A tryptophan, set among mostly nonpolar helical side chains, marked the site where a nanobody was modelled against a bacterial four-helix bundle protein. Every structure described here, and every gain, loss or tie, was a computational estimate rather than a measurement.

Target: MTPQELRARTKRFAIDIVKIARSVPREWYVRVIGGQLLRAGTAVAANYRVCCRARSDREFCAKMGVVVEESDESQLWLELLAVAHSRMNTSEYRRVMKEAAELTAIFTASHSTAKANLQRRARERVRKRSQNAQGSSS

Starting nanobody: QVQLQESGGGLVQAGGSLRLSCAASGNTDSIDAVGWYRQAPGKEREFVAGIILGSADYADSVKGRFTISRDNAKNTVYLQMNSLKPEDTAVYYCAAVSFEEDVEYWGQGTQVTVSS

Predicted structure:
């Protein structure tokens, strides 16, 4: 999946989250859950756009970590909202819950790859310095 | 079963402060949300403040003056009431909501009286 496709996918997810948050009942605890969901769910899209503009592997890795946290948190709030107001738990709602889980998996994998790349580059710099300082023997 | 006991009410001058406590006992793991409500003489009970998973909500009339907090180790929810006004005079009730049981538990109430 290309970064452009993933930006569009996270934007669609954020729009779905906005629609859910607008539809919550007025009980104070349902409104609190809805507000938390709104923050976390829209932050997935917002922070992924920041990842796409990262100027270093370290910045990308750090911001991808935030995207993972927000997508995972979105799953929690979706689960709680479905329990706090069971009428929300429609087939369309469950589709959004599945999308949150899929995005979490995608971003977790991307974050792991970013960490591995960061460590590989660090080891390459150390290896080159050791070779230059000691001279090649093999 | 969950039992709730409010404390900390009393008489205070306008501008003063009080801290209400709501101590929960029994099957406290079933509690998902805790709220404070108040009822003045001749009026209907109204929402004041509530807390769920560390997130708080407030009625507009108390926002900026009241703060809700929770000590999980003590199974106690607090309502810090600052800059009290005569219109804050009411019986304050604590209520706990269990989503799984689909039930609300209520305390007996504590009187708060704010004199001018």
């Amino acid at each position: 999946m290309t970064p452009q496709e993933l930006r569009a996918r996270t934007k669609r997810f954020a729009i779905d989250i906005v629609k859910i948050a607008r539809s919550v009942p007025r009980e104070w605890y349902v409104r609190v859950i809805g507000g938390q969901l709104l923050r976390a769910g829209t932050a997935v899209a917002a922070n992924y756009r920041v990842c796409c503009r990262a100027r270093s592997d370290r910045e990308f890795c750090a911001k991808m970590g935030v995207v993972v946290e927000e997508s995972d948190e979105s799953q929690l709030w979706l689960e709680l909202l479905a329990v706090a107001h069971s009428r929300m738990n429609t087939s369309e709602y469950r589709r959004v819950m599945k999308e949150a889980a899929e995005l979490t998996a995608i971003f977790t994998a991307s974050h792991s790859t970013a960490k591995a790349n960061l460590q590989r580059r660090a080891r390459e710099r150390v290896r080159k310095r050791s070779q230059n300082a000691q001279g090649s023997s093999s | 079963q969950v039992q709730l006991q409010e404390s900390g009410g009393g008489l205070v001058q306008a501008g003063g402060s009080l801290r209400l406590s709501c101590a929960a006992s029994g099957n406290t793991d079933s509690i998902d949300a805790v709220g404070w409500y108040r009822q003045a003489p001749g009026k209907e009970r109204e929402f004041v403040a509530g807390i769920i998973l560390g997130s708080a909500d407030y009625a507009d009339s108390v926002k900026g003056r009241f703060t809700i907090s929770r000590d999980n180790a003590k199974n106690t929810v607090y309502l810090q009431m600052n800059s009290l006004k005569p219109e804050d005079t009411a019986v304050y009730y604590c209520a706990a909501v269990s989503f799984e049981e689909d039930v609300e538990y209520w305390g007996q109430g504590t009187q708060v009286t704010v004199s001018s």

Numbering runs sequentially along each chain, not by an antibody scheme. At the start, binder A33 in CDR1 and framework F47 lay against that tryptophan, target W28, while framework Y37 hydrogen-bonded to it. Each trial altered the template, meaning the best binder so far.

## Trial 1: V97L/E100H

In CDR3, V97 rested on target Y29, and E100 had no steady contact. The variant's predicted engagement with the target intensified, and it became the template. L97 stayed on Y29, H100 reached target V83, and binder I52 gained Y29, although binder L53 lost target L80. Longer reach at 97 or removal of the charge at 100 may have suited this nonpolar surface.

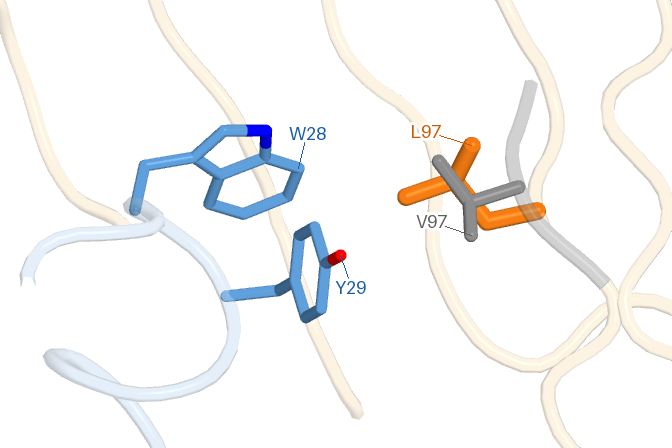
V97L beside target W28 and Y29, with the old side chain gray, the new one orange and target residues blue. Dashes in these pictures mark polar contacts in a single prediction; a bond that most other predictions lack is treated as absent in the text.

## Trial 2: I52L/H100E

I52 in CDR2 covered target W28, Y29, V32 and I33, while H100 touched V83. Introducing these substitutions kept the predicted affinity about level, and the template stood. L52 retained only Y29 and I33, E100 grazed V83, and binder S55 stopped packing on target Q36. The tie suggested that histidine at 100 was not essential.

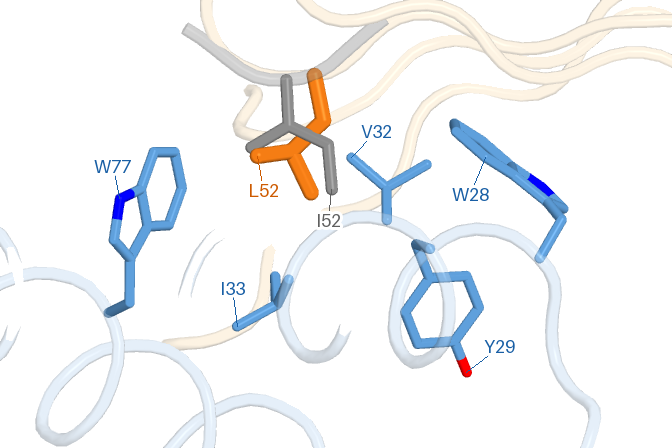
I52L with target W28, Y29, V32, I33 and W77.

## Trial 3: L53G/A56P

In CDR2, L53 lay on target L76 and W77, and A56 skimmed V32. Computed against the template, the outcome was negative for binding. G53 made no steady contact, and P56 remained marginal. Lost hydrophobic cover was a likely cause, though proline may also have strained the loop.

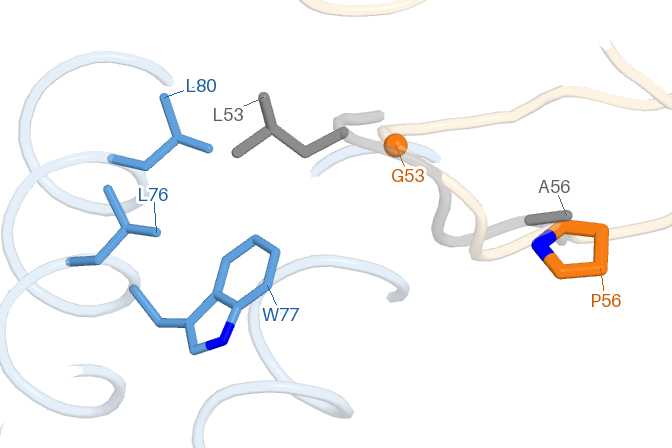
L53G/A56P with target L76, W77 and L80.

## Trial 4: L53R/L97V

L53 met target L76 and W77, and L97 met Y29. According to the prediction, this variant bound worse than the template. Both new residues kept those partners, but binder I52 lost target W28 and Y29, and H100 lost V83. Arginine's charge may have been unwelcome here, or the shorter valine may have loosened the surrounding fit.

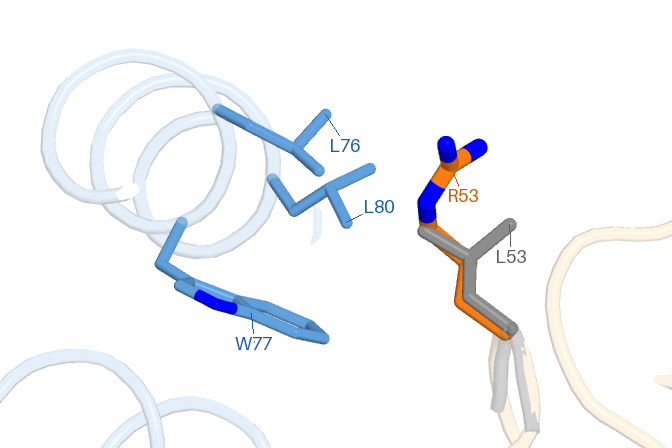
L53R with target L76, W77 and L80.

## Trial 5: I52V/S55V

I52 spanned target W28, Y29, V32 and I33, whereas S55, also in CDR2, packed only on Q36. Predicted binding after the change was better than the template's, so both substitutions were carried forward. V52 gave up I33, but V55 added V32 and W77 to Q36, and binder L53 regained target L80. Valine at 55 plausibly covered nonpolar surface that serine had left open, though it was not tested alone.

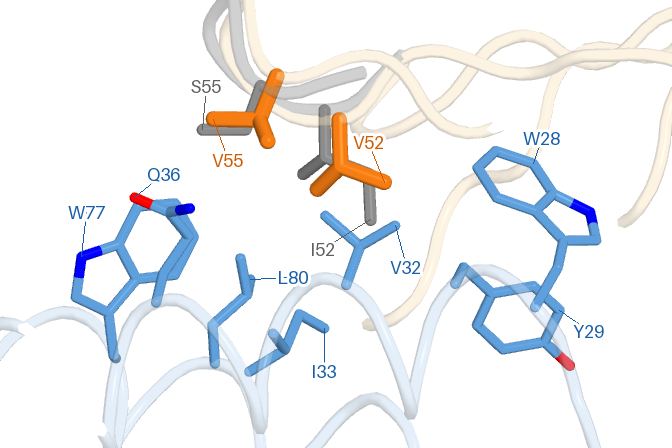
I52V/S55V with target W28, Y29, V32, I33, Q36, W77 and L80.

## Trial 6: G35P/D57T

G35 in CDR1 hardly reached target W28, while D57 in CDR2 touched V32 and formed a salt bridge with R31. Relative to the template, the pair seemed to disfavor complex formation in the model. Both new residues met W28 and T57 kept V32, but the salt bridge disappeared and binder F99 lost target I33. The missing charge pair or proline's backbone restriction could have been responsible.

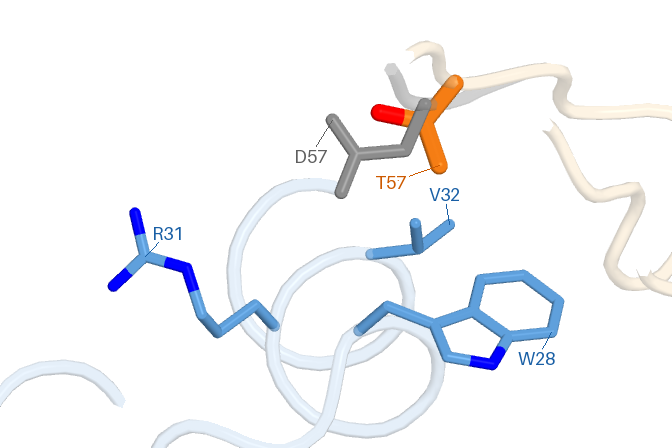
D57T with target W28, R31 and V32.

## Trial 7: A33G/F99Y

A33 sat against target W28, and F99 in CDR3 bridged Y29, I33, L80, V83 and A84. The variant's predicted engagement faded sharply. No reliable pose emerged, so contacts could not explain why. Glycine removed a methyl group from beside W28, and tyrosine may have pushed a hydroxyl into nonpolar surroundings.

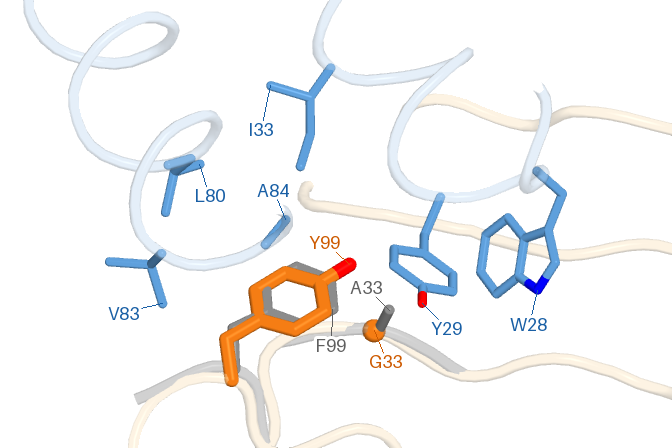
A33G/F99Y with target W28, Y29, I33, L80, V83 and A84.

## Trial 8: L97R/F99G

L97 and F99 shared target Y29, with F99 also covering I33, L80, V83 and A84. Introducing the pair lowered the predicted affinity. R97 packed on Y29 and hydrogen-bonded to it, and binder A33 also reached it, but G99 only brushed V83. These gains apparently could not replace the ring's broad coverage.

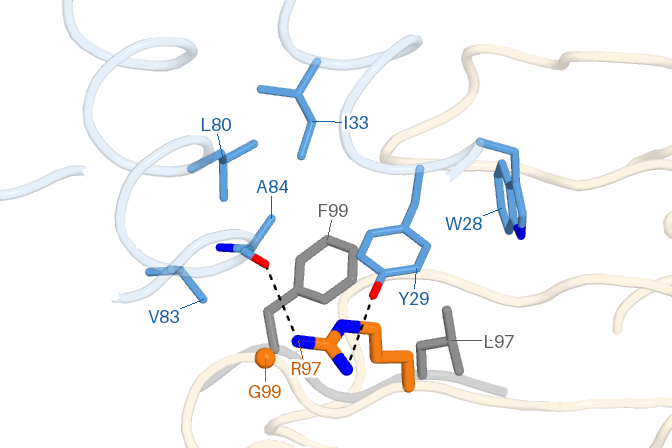
L97R/F99G with target W28, Y29, I33, L80, V83 and A84.

## Trial 9: G35L/H100L

G35 lay at the edge of target W28, and H100 rested on V83. The computed outcome was strongly negative for binding compared with the template. The complex could not be placed with confidence. Leucine at 35 may have crowded the space that received W28, but its effect could not be separated from that of H100L.

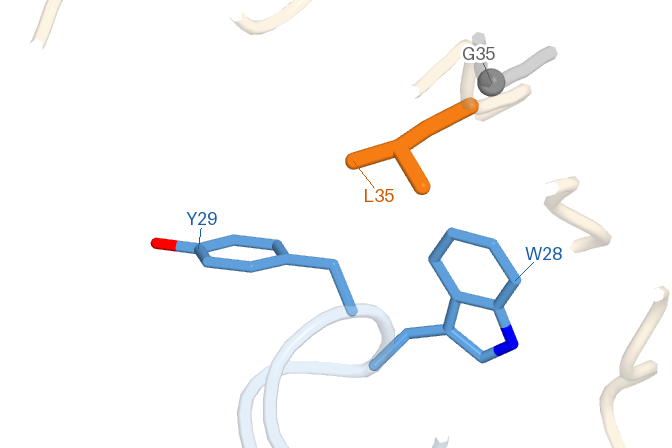
G35L with target W28 and Y29.

## Trial 10: L97Y/F99V

L97 leaned on target Y29, while F99 stretched from Y29 and I33 to L80, V83 and A84. According to the prediction, the variant bound far worse than the template. It had no dependable pose. Presumably valine was too short to span that patch, and a ring at 97 was no substitute.

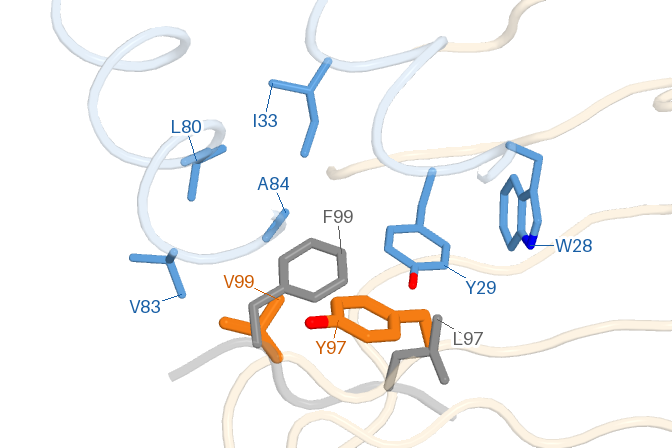
L97Y/F99V with target W28, Y29, I33, L80, V83 and A84.

## Trial 11: V34P/F99L

V34 in CDR1 scarcely touched target W28, and F99 occupied its patch between Y29 and A84. Modelled binding after the substitutions was worse than the template's. P34 stayed peripheral, and L99 kept only Y29. Hydrophobic character without the ring's breadth seemed insufficient, although proline could also have disturbed the backbone.

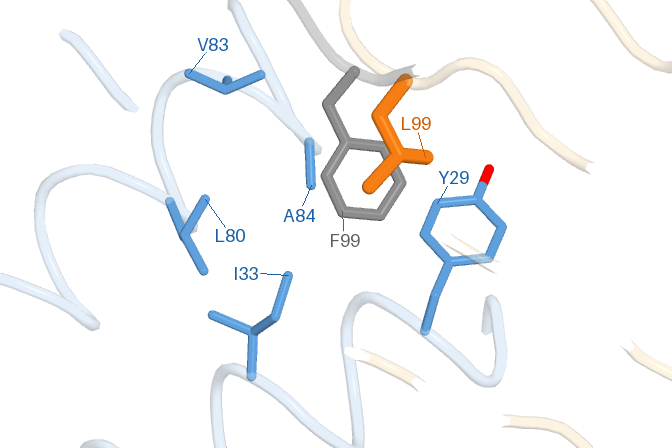
F99L with target Y29, I33, L80, V83 and A84.

## Trial 12: D32L/L53V

Binder D32 in CDR1 grazed target L80, which L53 covered along with L76 and W77. Relative to the template, the pair seemed to leave predicted complex formation unaffected, and it was not kept. L32 settled on L80, V53 only skimmed W77 and L80, and binder F99 lost target Y29, I33 and A84. The new leucine may have compensated, but the contacts did not fully explain the tie.

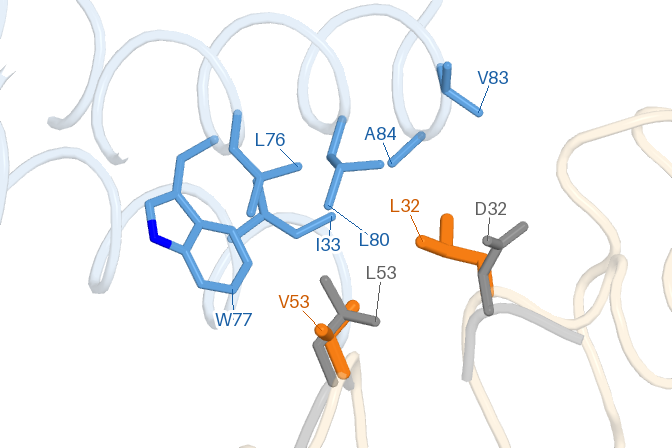
D32L/L53V with target I33, L76, W77, L80, V83 and A84.

## Trial 13: I51P/L97R

I51 in CDR2 had only marginal contact with target W28, and L97 lay on Y29. Predicted engagement with the target fell steeply. No trustworthy pose was found. Since R97 had still allowed a pose in trial 8, proline distorting the strand leading into CDR2 was a reasonable suspect.

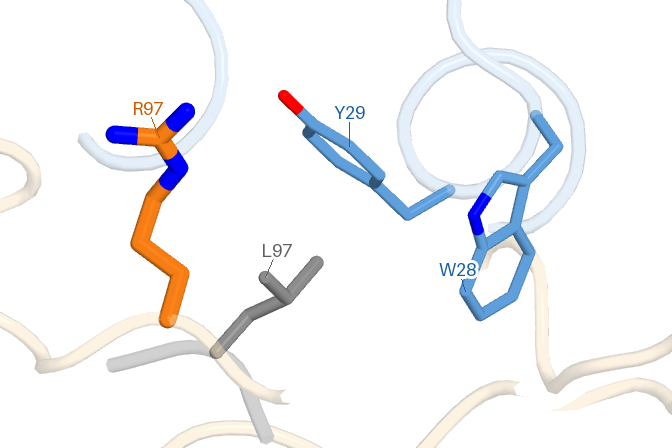
L97R, superposed on the template's pose, with target W28 and Y29.

## Trial 14: V55I/L97G

V55 nestled against target V32, Q36 and W77, and L97 against Y29. Introducing these substitutions greatly lowered the predicted affinity. The binding arrangement was left uncertain. Deleting the side chain at 97 was the more drastic change, though isoleucine might also have overfilled the space at 55.

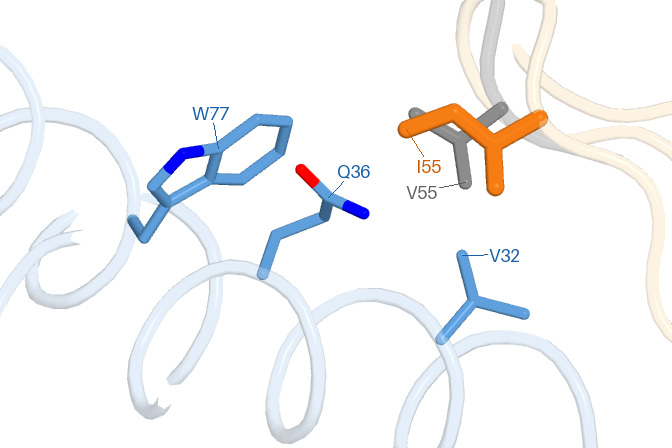
V55I with target V32, Q36 and W77.

## Trial 15: G35W/I51V

Both G35 and I51 were only just in touch with target W28. Against the template, the computed result was negative for binding. Binder W35 and D57 now packed on W28, while V51 stayed marginal. However, binder Y37 lost its hydrogen bond to W28, D57 its salt bridge to target R31, and L53 its contact with target W77. The added bulk probably shifted the target out of its seat.

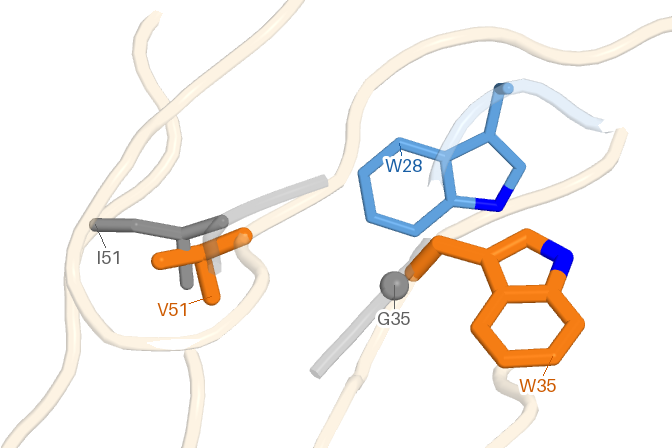
G35W/I51V with target W28.

## Trial 16: V55P/F99S

V55 contacted target V32, Q36 and W77, and F99 contacted Y29, I33, L80, V83 and A84. The prediction had this variant binding far worse than the template. P55 lost V32, S99 merely brushed L80 and V83, and binder A33 came away from target W28. Small, polar serine likely left the hydrophobic patch uncovered, with proline perhaps adding strain.

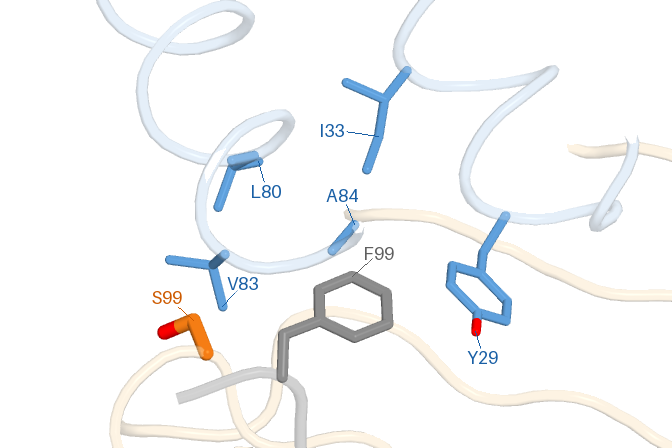
F99S with target Y29, I33, L80, V83 and A84.

## Trial 17: G50M/F99Y

G50 in CDR2 bordered target W28, and F99 filled the patch running from Y29 to A84. Predicted binding afterward was much worse than the template's. The model gave no credible pose. This echoed trial 7 and cast suspicion on tyrosine at 99, but both trials also altered a neighbor of W28, which methionine may have crowded here.

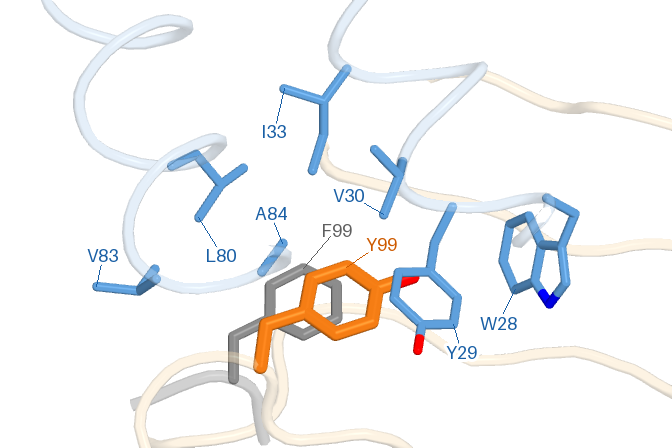
F99Y, superposed on the template's pose, with target W28, Y29, V30, I33, L80, V83 and A84.

## Trial 18: L53Y/D57G

L53 lay across target L76, W77 and L80, while D57 touched V32 and paired with R31. Relative to the template, the substitutions seemed to favor complex formation in the model, and both were kept. Y53 packed on L80 and on I33, which binder F99 relinquished, and G57 only grazed V32. The ring may have fitted better between the helices, or glycine may have relaxed the loop. The salt bridge appeared dispensable in this combination.

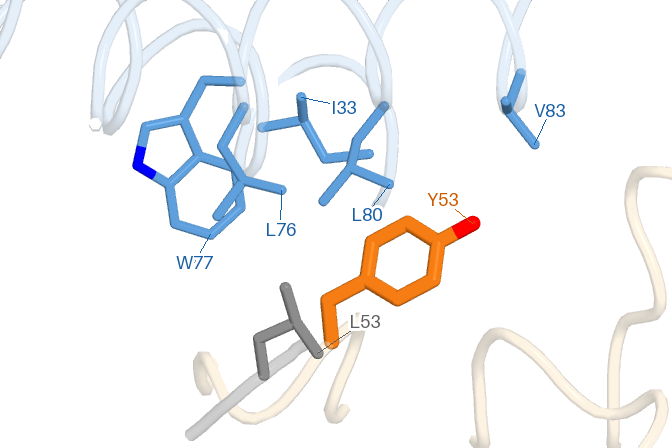
L53Y with target I33, L76, W77, L80 and V83.

## The resulting design

The best design overall carried I52V/L53Y/S55V/D57G/V97L/E100H. It was predicted to bind far better than the starting nanobody, with a confidently modelled interface.

Final nanobody: QVQLQESGGGLVQAGGSLRLSCAASGNTDSIDAVGWYRQAPGKEREFVAGIVYGVAGYADSVKGRFTISRDNAKNTVYLQMNSLKPEDTAVYYCAALSFHEDVEYWGQGTQVTVSS

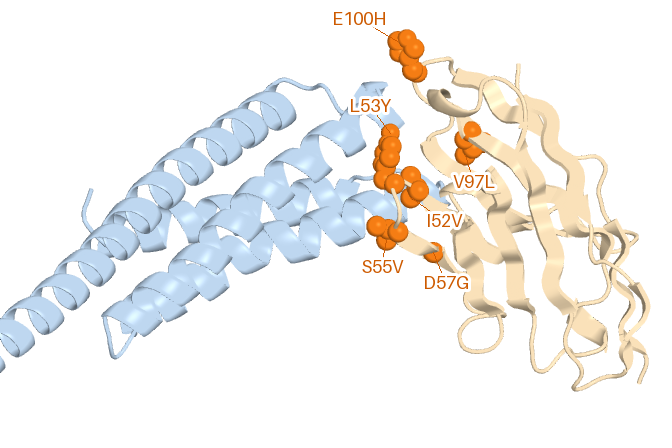
The final complex, with the target pale blue, the binder pale orange and side chains that differ from the start as orange spheres.

The predictions favored a mostly nonpolar, closely fitted surface. Target W28 was held by binder A33, F47 and the hydrogen-bonding Y37, with glycines at 35 and 50 apparently leaving it room. In CDR2, a medium aliphatic residue at 52 covered target W28, Y29, V32 and I33, a large hydrophobic or aromatic one at 53 covered L80 and its neighbors, and valine at 55 met V32, Q36 and W77. In CDR3, the preference was leucine at 97 on target Y29 and phenylalanine at 99 across Y29, V83 and A84.

Because substitutions came in pairs, individual credit remained uncertain. Still, the predictions argued against replacing F99, adding bulk at 35 or 50, placing glycine or arginine at 53 or 97, and introducing proline in or beside CDR1 and CDR2.